Designing an antibody against a bacterial AMMECR1 domain-containing protein

The target, a bacterial AMMECR1 domain-containing protein or one domain of it: MDILHPPERAFTIEELDPKNYGIIVISETGKQGLLLPDLEGVDTVEQQIMICQRKAGMSNSEKFYLKKFKVDRYPEE

The starting antibody, with heavy and light variable domains each numbered sequentially: VH: QVQLVQSGAEVKKPGSSVKVSCKASGYTFTDYEIHWVRQAPGQGLEWMGWISLWLNSDQYNEKFKGRVTITADKSTSTAYMELSSLRSEDTAVYYCARVKKFYMYWGQGTTVTVSS VL: DIQMTQSPSSLSASVGDRVTITCKASQNIDNELAWYQQKPGKAPKSLISSASKLQSGVPSRFSGSGSGTDFTLTISSLQPEDFATYFCQQLAGGNPTFGQGTKVEIK

Predicted starting complex, target first:
Amino acid sequence: MDILHPPERAFTIEELDPKNYGIIVISETGKQGLLLPDLEGVDTVEQQIMICQRKAGMSNSEKFYLKKFKVDRYPEE
Amino acid sequence: QVQLVQSGAEVKKPGSSVKVSCKASGYTFTDYEIHWVRQAPGQGLEWMGWISLWLNSDQYNEKFKGRVTITADKSTSTAYMELSSLRSEDTAVYYCARVKKFYMYWGQGTTVTVSS
Amino acid sequence: DIQMTQSPSSLSASVGDRVTITCKASQNIDNELAWYQQKPGKAPKSLISSASKLQSGVPSRFSGSGSGTDFTLTISSLQPEDFATYFCQQLAGGNPTFGQGTKVEIK
Repeated sequence: MDILHPPERAFTIEELDPKNYGIIVISETGKQGLLLPDLEGVDTVEQQIMICQRKAGMSNSEKFYLKKFKVDRYPEE
Repeated sequence: QVQLVQSGAEVKKPGSSVKVSCKASGYTFTDYEIHWVRQAPGQGLEWMGWISLWLNSDQYNEKFKGRVTITADKSTSTAYMELSSLRSEDTAVYYCARVKKFYMYWGQGTTVTVSS
Repeated sequence: DIQMTQSPSSLSASVGDRVTITCKASQNIDNELAWYQQKPGKAPKSLISSASKLQSGVPSRFSGSGSGTDFTLTISSLQPEDFATYFCQQLAGGNPTFGQGTKVEIK
């Protein structure tokens, strides 16, 4: 079970870490894509962003900003 | 030390354009957003837009849509703001700022005066 | 765009007074709000980040509170160097917008 902490704007690349932070991509037209942290096969911030853009249905030229969030994970056992 | 050094004051006629430069030093230029904010005489702060080189993205205040262009040159660590079709109400001090975690480090400001 | 409404637009106070300035956001911004001080002819100076986090070198008489839509900057005992204009800014949206400012004047 995952508990998501409130997201906050991310302004610099050093604030992000695919293992420790999820991200939300928000487009100028209001489309959003979210990705949880620590996903298998997602090793870079660039991968996180690209996946979020795809999930949001954003075009290649669409402008956007980011939010980051932490997750508390409670294994089922 | 972090520094943002802006180009000098400008006097412009209505209908012309101005391009203000903002040279950054003391940090990795491409890792941060650069924001542009203006302040008309006796007035408040008005956000104009930002550019992010690492995100390859930007945002503009809709008020200035079509008149403002924000660019950056990685090789000189310099950001630019160009405002076209100048009007007298564009007379203001223009600031660049680097944003880090809800903390802005401001340039010294560039006074642009638009008059006949 | 998220609108920031700041009040009052100006106030007069004496040294030693407690001063309170408020900002209201047009929508929920959680704690993504900053406070700035600006003296004439100078660029703004950061005071408070994340609604309540005091910036390094800022005197402890400054404090910030609030979350969601309603925020407050407090100066517990006004000093001569505190006569300035104060601005809030939201940093939750893609368009980080400012309140219109509050001028704190000597009575």

Every structure and binding effect described here was computed, not measured.

The first variant put phenylalanine in place of heavy Tyr32, leucine in place of heavy Trp54 and threonine in place of light Glu32. Tyr32 had hydrogen-bonded to target Glu14, Trp54 had covered target Phe11, Thr12, Ile13, Leu16 and Leu66, and Glu32 had bonded to target Arg9 and Lys67. This form was predicted to perform far worse than the starting design, which remained the template for further swaps. It could not be placed reliably on the target, and no single swap could be blamed.

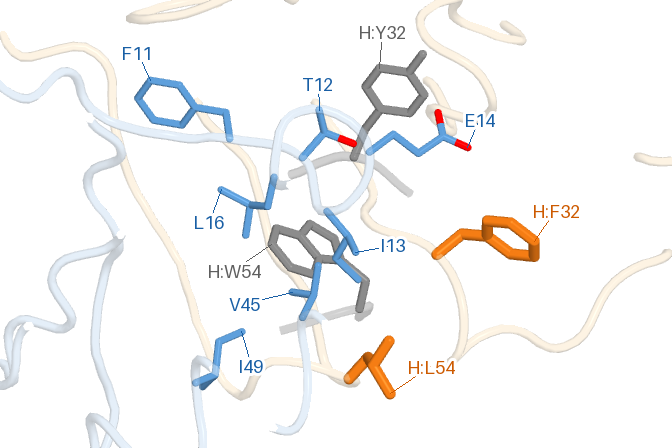
Leucine at heavy 54 and phenylalanine at heavy 32 near target Phe11 to Glu14, with old side chains gray, new ones orange and target residues blue. Each close-up shows one of several predicted models, with close polar atoms joined by dashes; the text goes by what most predictions agree on, which may be fewer bonds.

Next came phenylalanine alone in place of heavy Trp54, which had also hydrogen-bonded to the backbone of target Phe11. Predicted binding was worse than the template's. The smaller ring still met target Phe11, Thr12 and Ile13, but lost both leucines and the hydrogen bond, which probably explained the cost. Light Glu32 also lost its salt bridge to target Lys67.

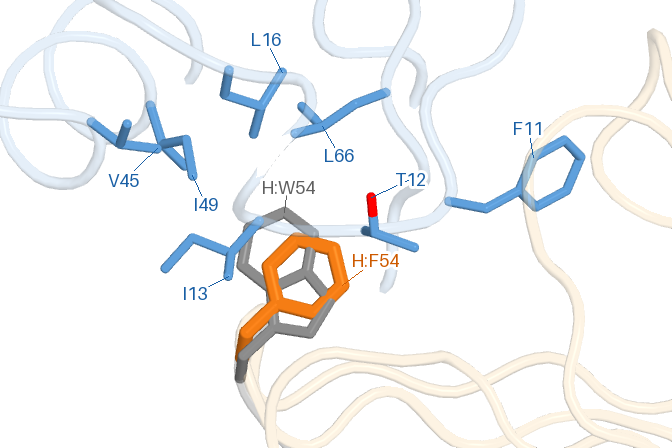
Phenylalanine in place of heavy Trp54, with target Phe11, Thr12, Ile13, Leu16 and Leu66.

Tryptophan in place of heavy Val99, which rested against target Phe11, weakened modelled binding. The larger side chain reached only that same residue, so it may have added bulk where valine already sufficed.

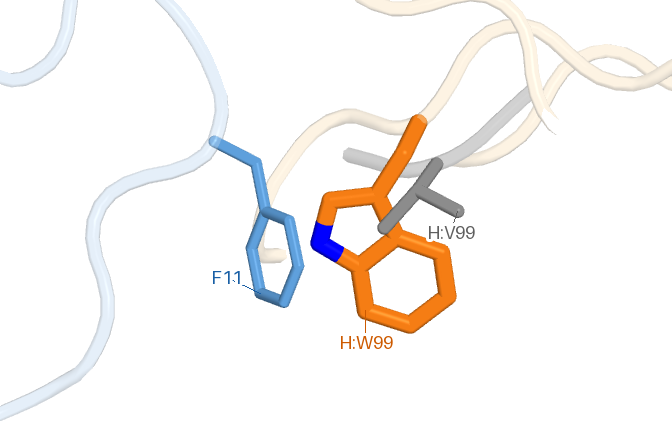
Tryptophan in place of heavy Val99, with target Phe11.

Consider glutamate in place of heavy Trp50, whose ring lay against target Tyr65. Predicted binding fell sharply, and no dependable arrangement of the complex emerged. A small, charged side chain was presumably a poor substitute for a broad aromatic surface.

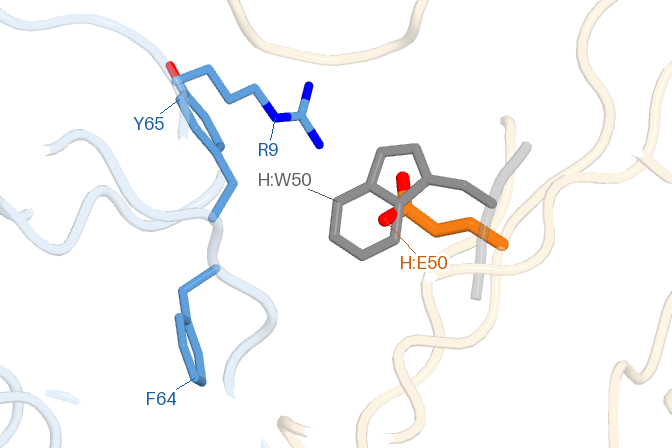
Glutamate in place of heavy Trp50, with target Arg9, Phe64 and Tyr65.

Another variant had leucine in place of heavy Ser57, aspartate in place of heavy Gln59 and leucine in place of heavy Phe102. Ser57 had hydrogen-bonded to the backbone of target Phe64, Gln59 had only grazed the target, and Phe102 had touched target Glu8, Arg9 and Phe11. The swaps were expected to weaken the complex greatly. Its structure was uncertain, though losing the serine hydroxyl or the aromatic ring could have contributed.

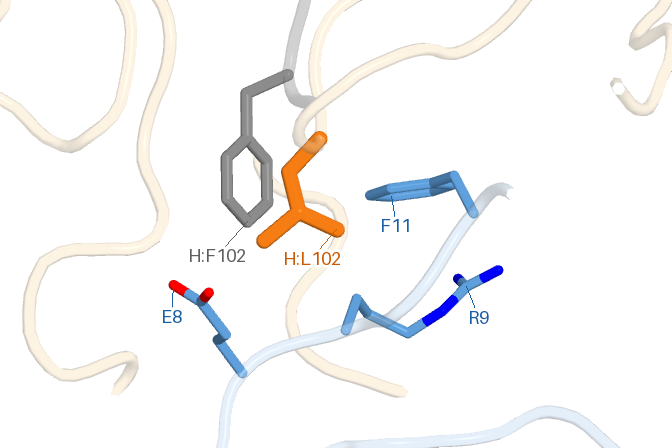
Leucine in place of heavy Phe102, laid onto the template's pose, with target Glu8, Arg9 and Phe11.

Tyrosine then went in place of light Glu32, which touched target Glu8, hydrogen-bonded to the Arg9 backbone and formed a salt bridge with Lys67. Against the target, this form was predicted to perform far worse than the template, and it found no convincing position. Like the earlier threonine, tyrosine lacked a carboxylate, suggesting that these polar partners favored an acid.

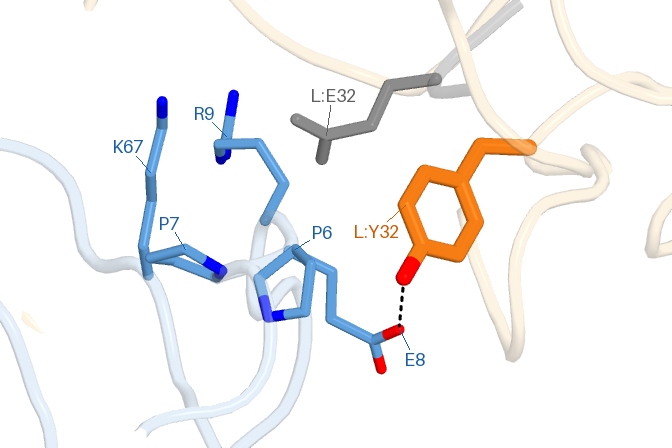
Tyrosine in place of light Glu32, with target Glu8, Arg9 and Lys67.

Leucine in place of heavy Ser57 returned, with glycine in place of heavy Lys101 and methionine in place of light Gly93. Ser57 had bonded to target Phe64, Lys101 had no consistent partner, and the Gly93 backbone had bonded to target Arg9. Computed binding was far worse than the template's. With no trustworthy structure, the three effects could not be separated.

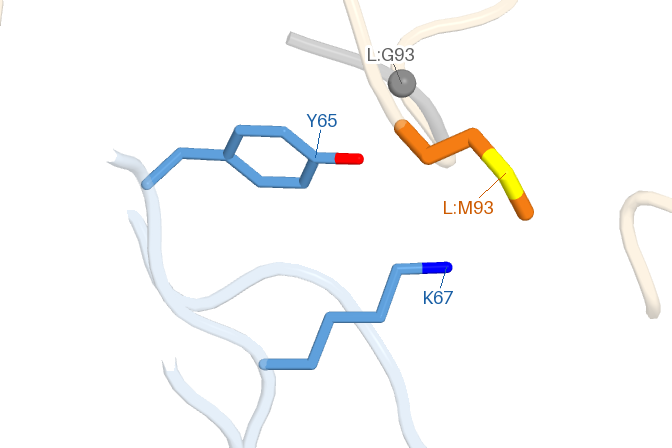
Methionine in place of light Gly93, laid onto the template's pose, with target Tyr65 and Lys67.

Threonine in place of heavy Lys100, which only brushed target Glu14, strengthened predicted binding, and this variant became the template. Threonine itself merely skimmed target Phe11, but other contacts shifted. Heavy Asp31 gained backbone hydrogen bonds with target Thr12 and Ile13, and heavy Trp50 reached target Arg9. Heavy Trp54 lost its bond to target Phe11, and heavy Phe102 lost touch with that residue. The benefit was probably indirect, with the shorter side chain letting the loops settle differently.

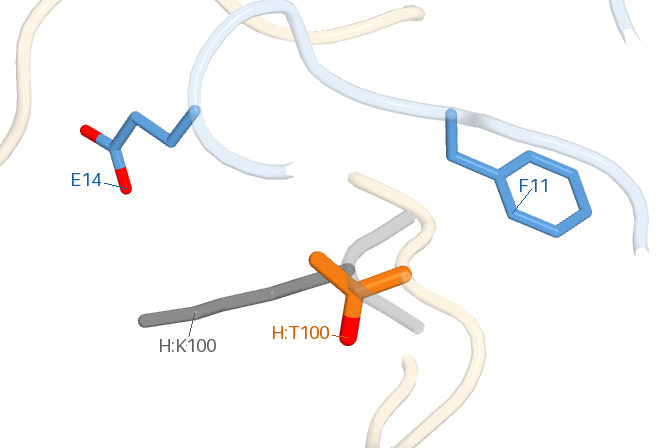
Threonine in place of heavy Lys100, with target Phe11 and Glu14.

Consider lysine in place of heavy Asp58, the salt-bridge partner of target Lys63. Modelled binding dropped steeply. The new lysine hardly met Lys63, and heavy Asp31 lost its bond to target Thr12. Turning an attractive charge pair into a repulsive one was the likely cause.

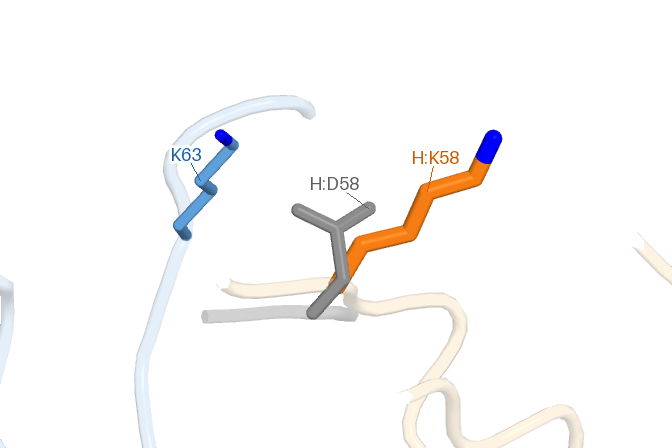
Lysine in place of heavy Asp58, with target Lys63.

The next variant combined serine in place of heavy Asp31, phenylalanine in place of heavy Trp54 and asparagine in place of light Asp30. Asp31 had bonded to target Thr12 and Ile13 but sat near the like charge of Glu14. Trp54 had covered target Thr12, Ile13, Leu16 and Leu66, while Asp30 had grazed target Pro6 and Pro7. The swaps were expected to leave the complex about as strong, and were not kept. Serine preserved the backbone bonds, phenylalanine touched only Ile13, and asparagine remained peripheral. Relief of charge repulsion may have offset the lost packing.

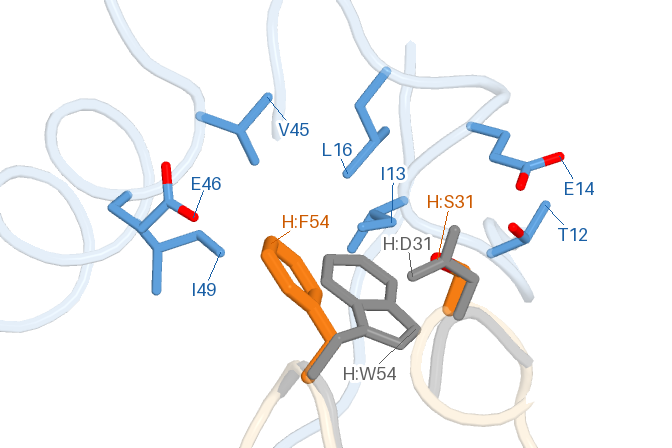
Serine at heavy 31 and phenylalanine at heavy 54, with target Thr12, Ile13, Glu14 and Leu16.

Proline went in place of light Ala92, whose backbone hydrogen-bonded to target Lys67. This form was predicted to perform far worse than the template. That bond vanished, as did those from heavy Asp31 and Tyr32 to target Thr12, Ile13 and Glu14, although heavy Trp54 regained target Phe11. Proline restricts the backbone and lacks an amide hydrogen, so it probably reshaped the loop and shifted the whole fit.

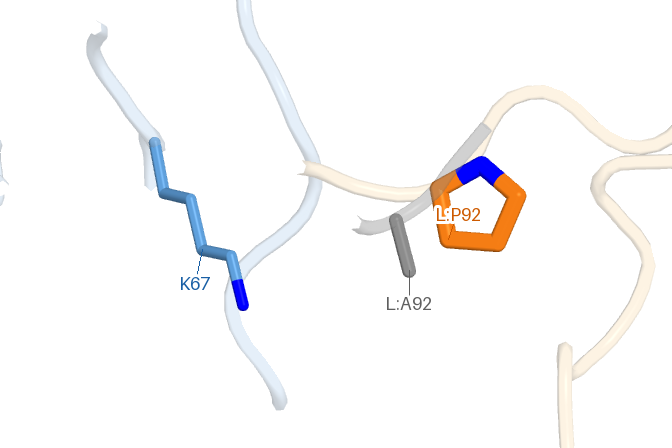
Proline in place of light Ala92, with target Lys67.

Isoleucine was tried alone in place of light Gly93, the backbone partner of target Arg9. Predicted binding was far below the template's, and the complex had no well-defined structure. As with methionine earlier, there may have been no room for a side chain, or the loop may have needed a backbone shape that favors glycine.

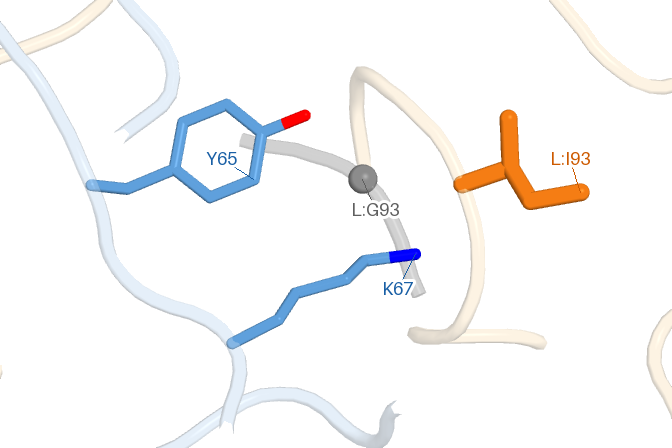
Isoleucine in place of light Gly93, with target Tyr65 and Lys67.

Three heavy-chain swaps followed: tyrosine in place of Asn56, and tryptophan in place of both Ser57 and Lys101. Asn56 had skimmed target Lys63 and Ser57 had bonded to target Phe64. In this template, Lys101 touched target Phe11 and formed a salt bridge with target Glu8. The swaps greatly weakened computed binding and left the placement unresolved. Crowding and lost polar bonds were both plausible causes.

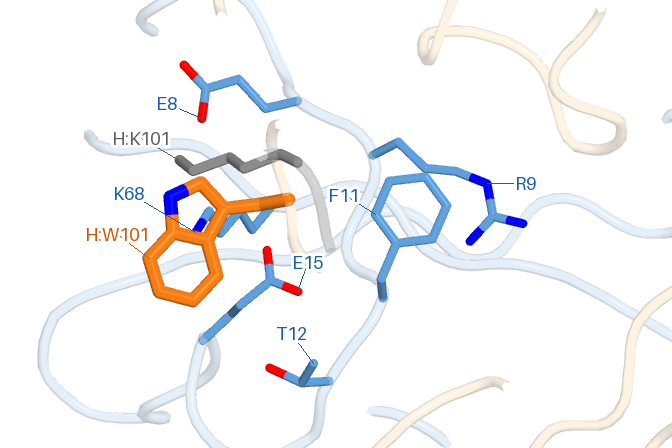
Tryptophan in place of heavy Lys101, with target Glu8, Phe11 and Lys68.

Consider phenylalanine in place of heavy Leu55, glutamate in place of heavy Asp58 and alanine in place of light Gly93. Leu55 had nestled against target Phe64 and Leu66, Asp58 had paired with target Lys63, and Gly93 had bonded to target Arg9. Predicted binding worsened greatly, with no credible model of the complex. Each swap was chemically modest, but each added bulk at an existing contact, and their separate costs remained unknown.

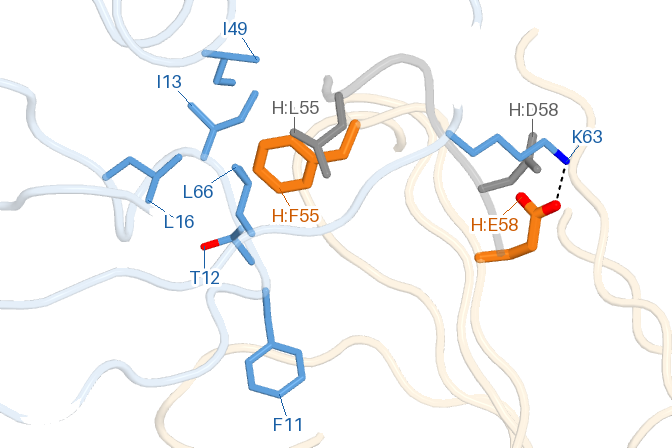
Phenylalanine at heavy 55 and glutamate at heavy 58, with target Lys63 and Leu66.

Another variant put glutamate in place of heavy Asp31, arginine in place of heavy Leu55 and alanine in place of light Gly94. Asp31 had bonded to target Thr12 and Ile13, Leu55 had touched target Phe64 and Leu66, and Gly94 had grazed target Arg9 and Tyr65. The complex was expected to be much weaker. Glu31 lost the backbone bonds and stayed near acidic Glu14, while Arg55 kept its packing but approached basic Arg9. Ala94 gained a backbone bond to Arg9 and packing against Tyr65, apparently too little to offset those drawbacks.

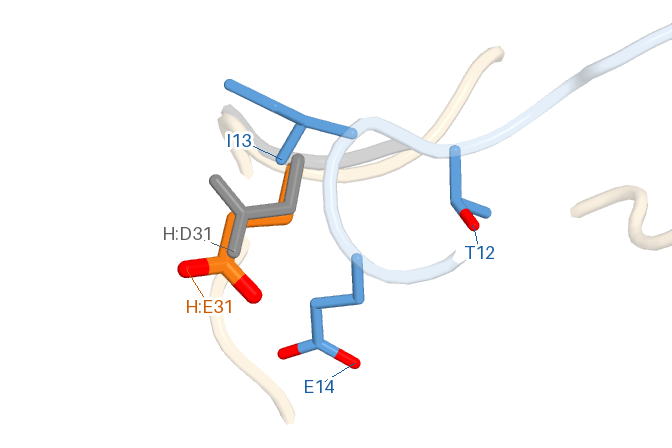
Glutamate in place of heavy Asp31, with target Thr12, Ile13 and Glu14.

Histidine in place of heavy Asp31 came with phenylalanine in place of heavy Trp54 and methionine in place of light Leu91. Asp31 had sat beside target Glu14, Trp54 had spanned target Thr12, Ile13, Leu16 and Leu66, and Leu91 had touched target Phe11. This form was predicted to perform better, and became the template with all three swaps. His31 kept the backbone bonds and added a hydrogen bond to Glu14. Phe54 covered Phe11, Thr12 and Ile13, and Met91 still met Phe11. Heavy Glu33 and His35 also gained contacts with Phe11, and light Gly94 with target Arg9. Replacing repulsion with a hydrogen bond was a plausible source of the gain, but no variant isolated it.

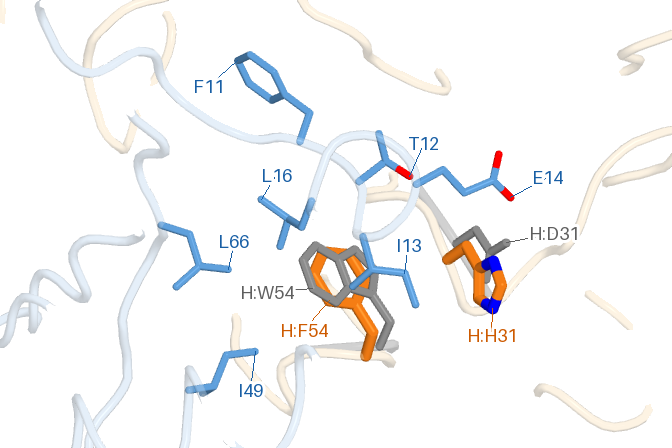
Histidine at heavy 31 and phenylalanine at heavy 54, with target Phe11, Thr12, Ile13 and Glu14.

Methionine then went in place of heavy Ile34, which had no lasting contact with the target. Modelled binding was on a par with the template's, and the swap was not kept. Methionine also stayed out of the interface, which probably explained the small effect, although heavy Phe54 lost touch with target Phe11.

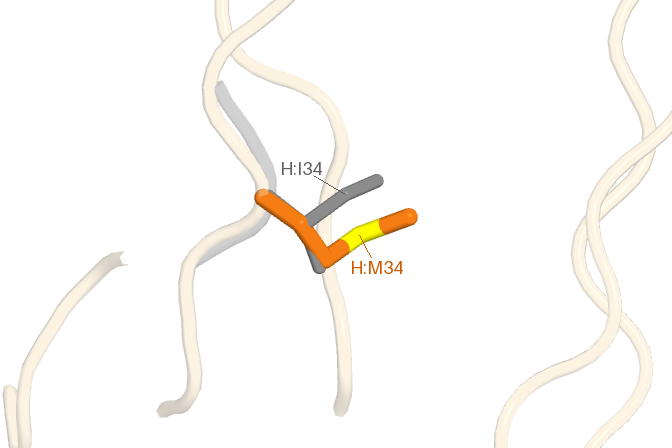
Methionine in place of heavy Ile34, with no target residue close enough to be drawn.

The best design therefore carried heavy His31, Phe54 and Thr100 with light Met91. It was predicted to bind far better than the start, with a confidently modelled interface.

Its sequence: VH: QVQLVQSGAEVKKPGSSVKVSCKASGYTFTHYEIHWVRQAPGQGLEWMGWISLFLNSDQYNEKFKGRVTITADKSTSTAYMELSSLRSEDTAVYYCARVTKFYMYWGQGTTVTVSS VL: DIQMTQSPSSLSASVGDRVTITCKASQNIDNELAWYQQKPGKAPKSLISSASKLQSGVPSRFSGSGSGTDFTLTISSLQPEDFATYFCQQMAGGNPTFGQGTKVEIK

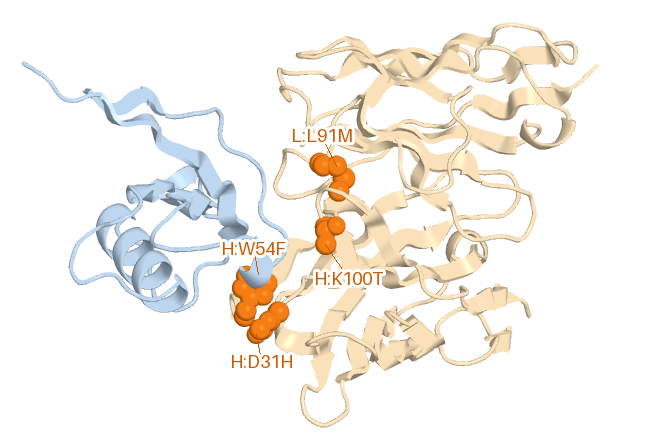
The whole final complex, with the target pale blue, the antibody pale orange and the changed side chains as orange spheres.

Overall, the predictions favored a binder that gripped the target from Glu8 to Glu14 and from Lys63 to Lys67. Target Phe11 was surrounded by moderately sized side chains, including heavy Val99 and light Met91. Heavy 54 suited an aromatic ring, although phenylalanine did as well as tryptophan or better only alongside other swaps. On the second stretch, the favored design kept aromatic heavy Trp50 against target Tyr65, nonpolar Leu55 against target Phe64 and Leu66, and small, polar Ser57 at the Phe64 backbone.

The predictions also favored complementary polar groups: heavy Asp58 for target Lys63, heavy Glu33 and light Glu32 around target Arg9, heavy Lys101 for target Glu8, and hydrogen-bonding heavy His31 and Tyr32 for target Glu14. Threonine was preferred to lysine at heavy 100, and light Ala92 and Gly93 supplied backbone bonds. They argued against a positive charge facing target Lys63, glutamate at heavy 50, tyrosine at light 32, proline at light 92, and added bulk at heavy 99 or light 93. Every variant that enlarged heavy Ser57 was also predicted to bind far worse, though that position was never changed alone.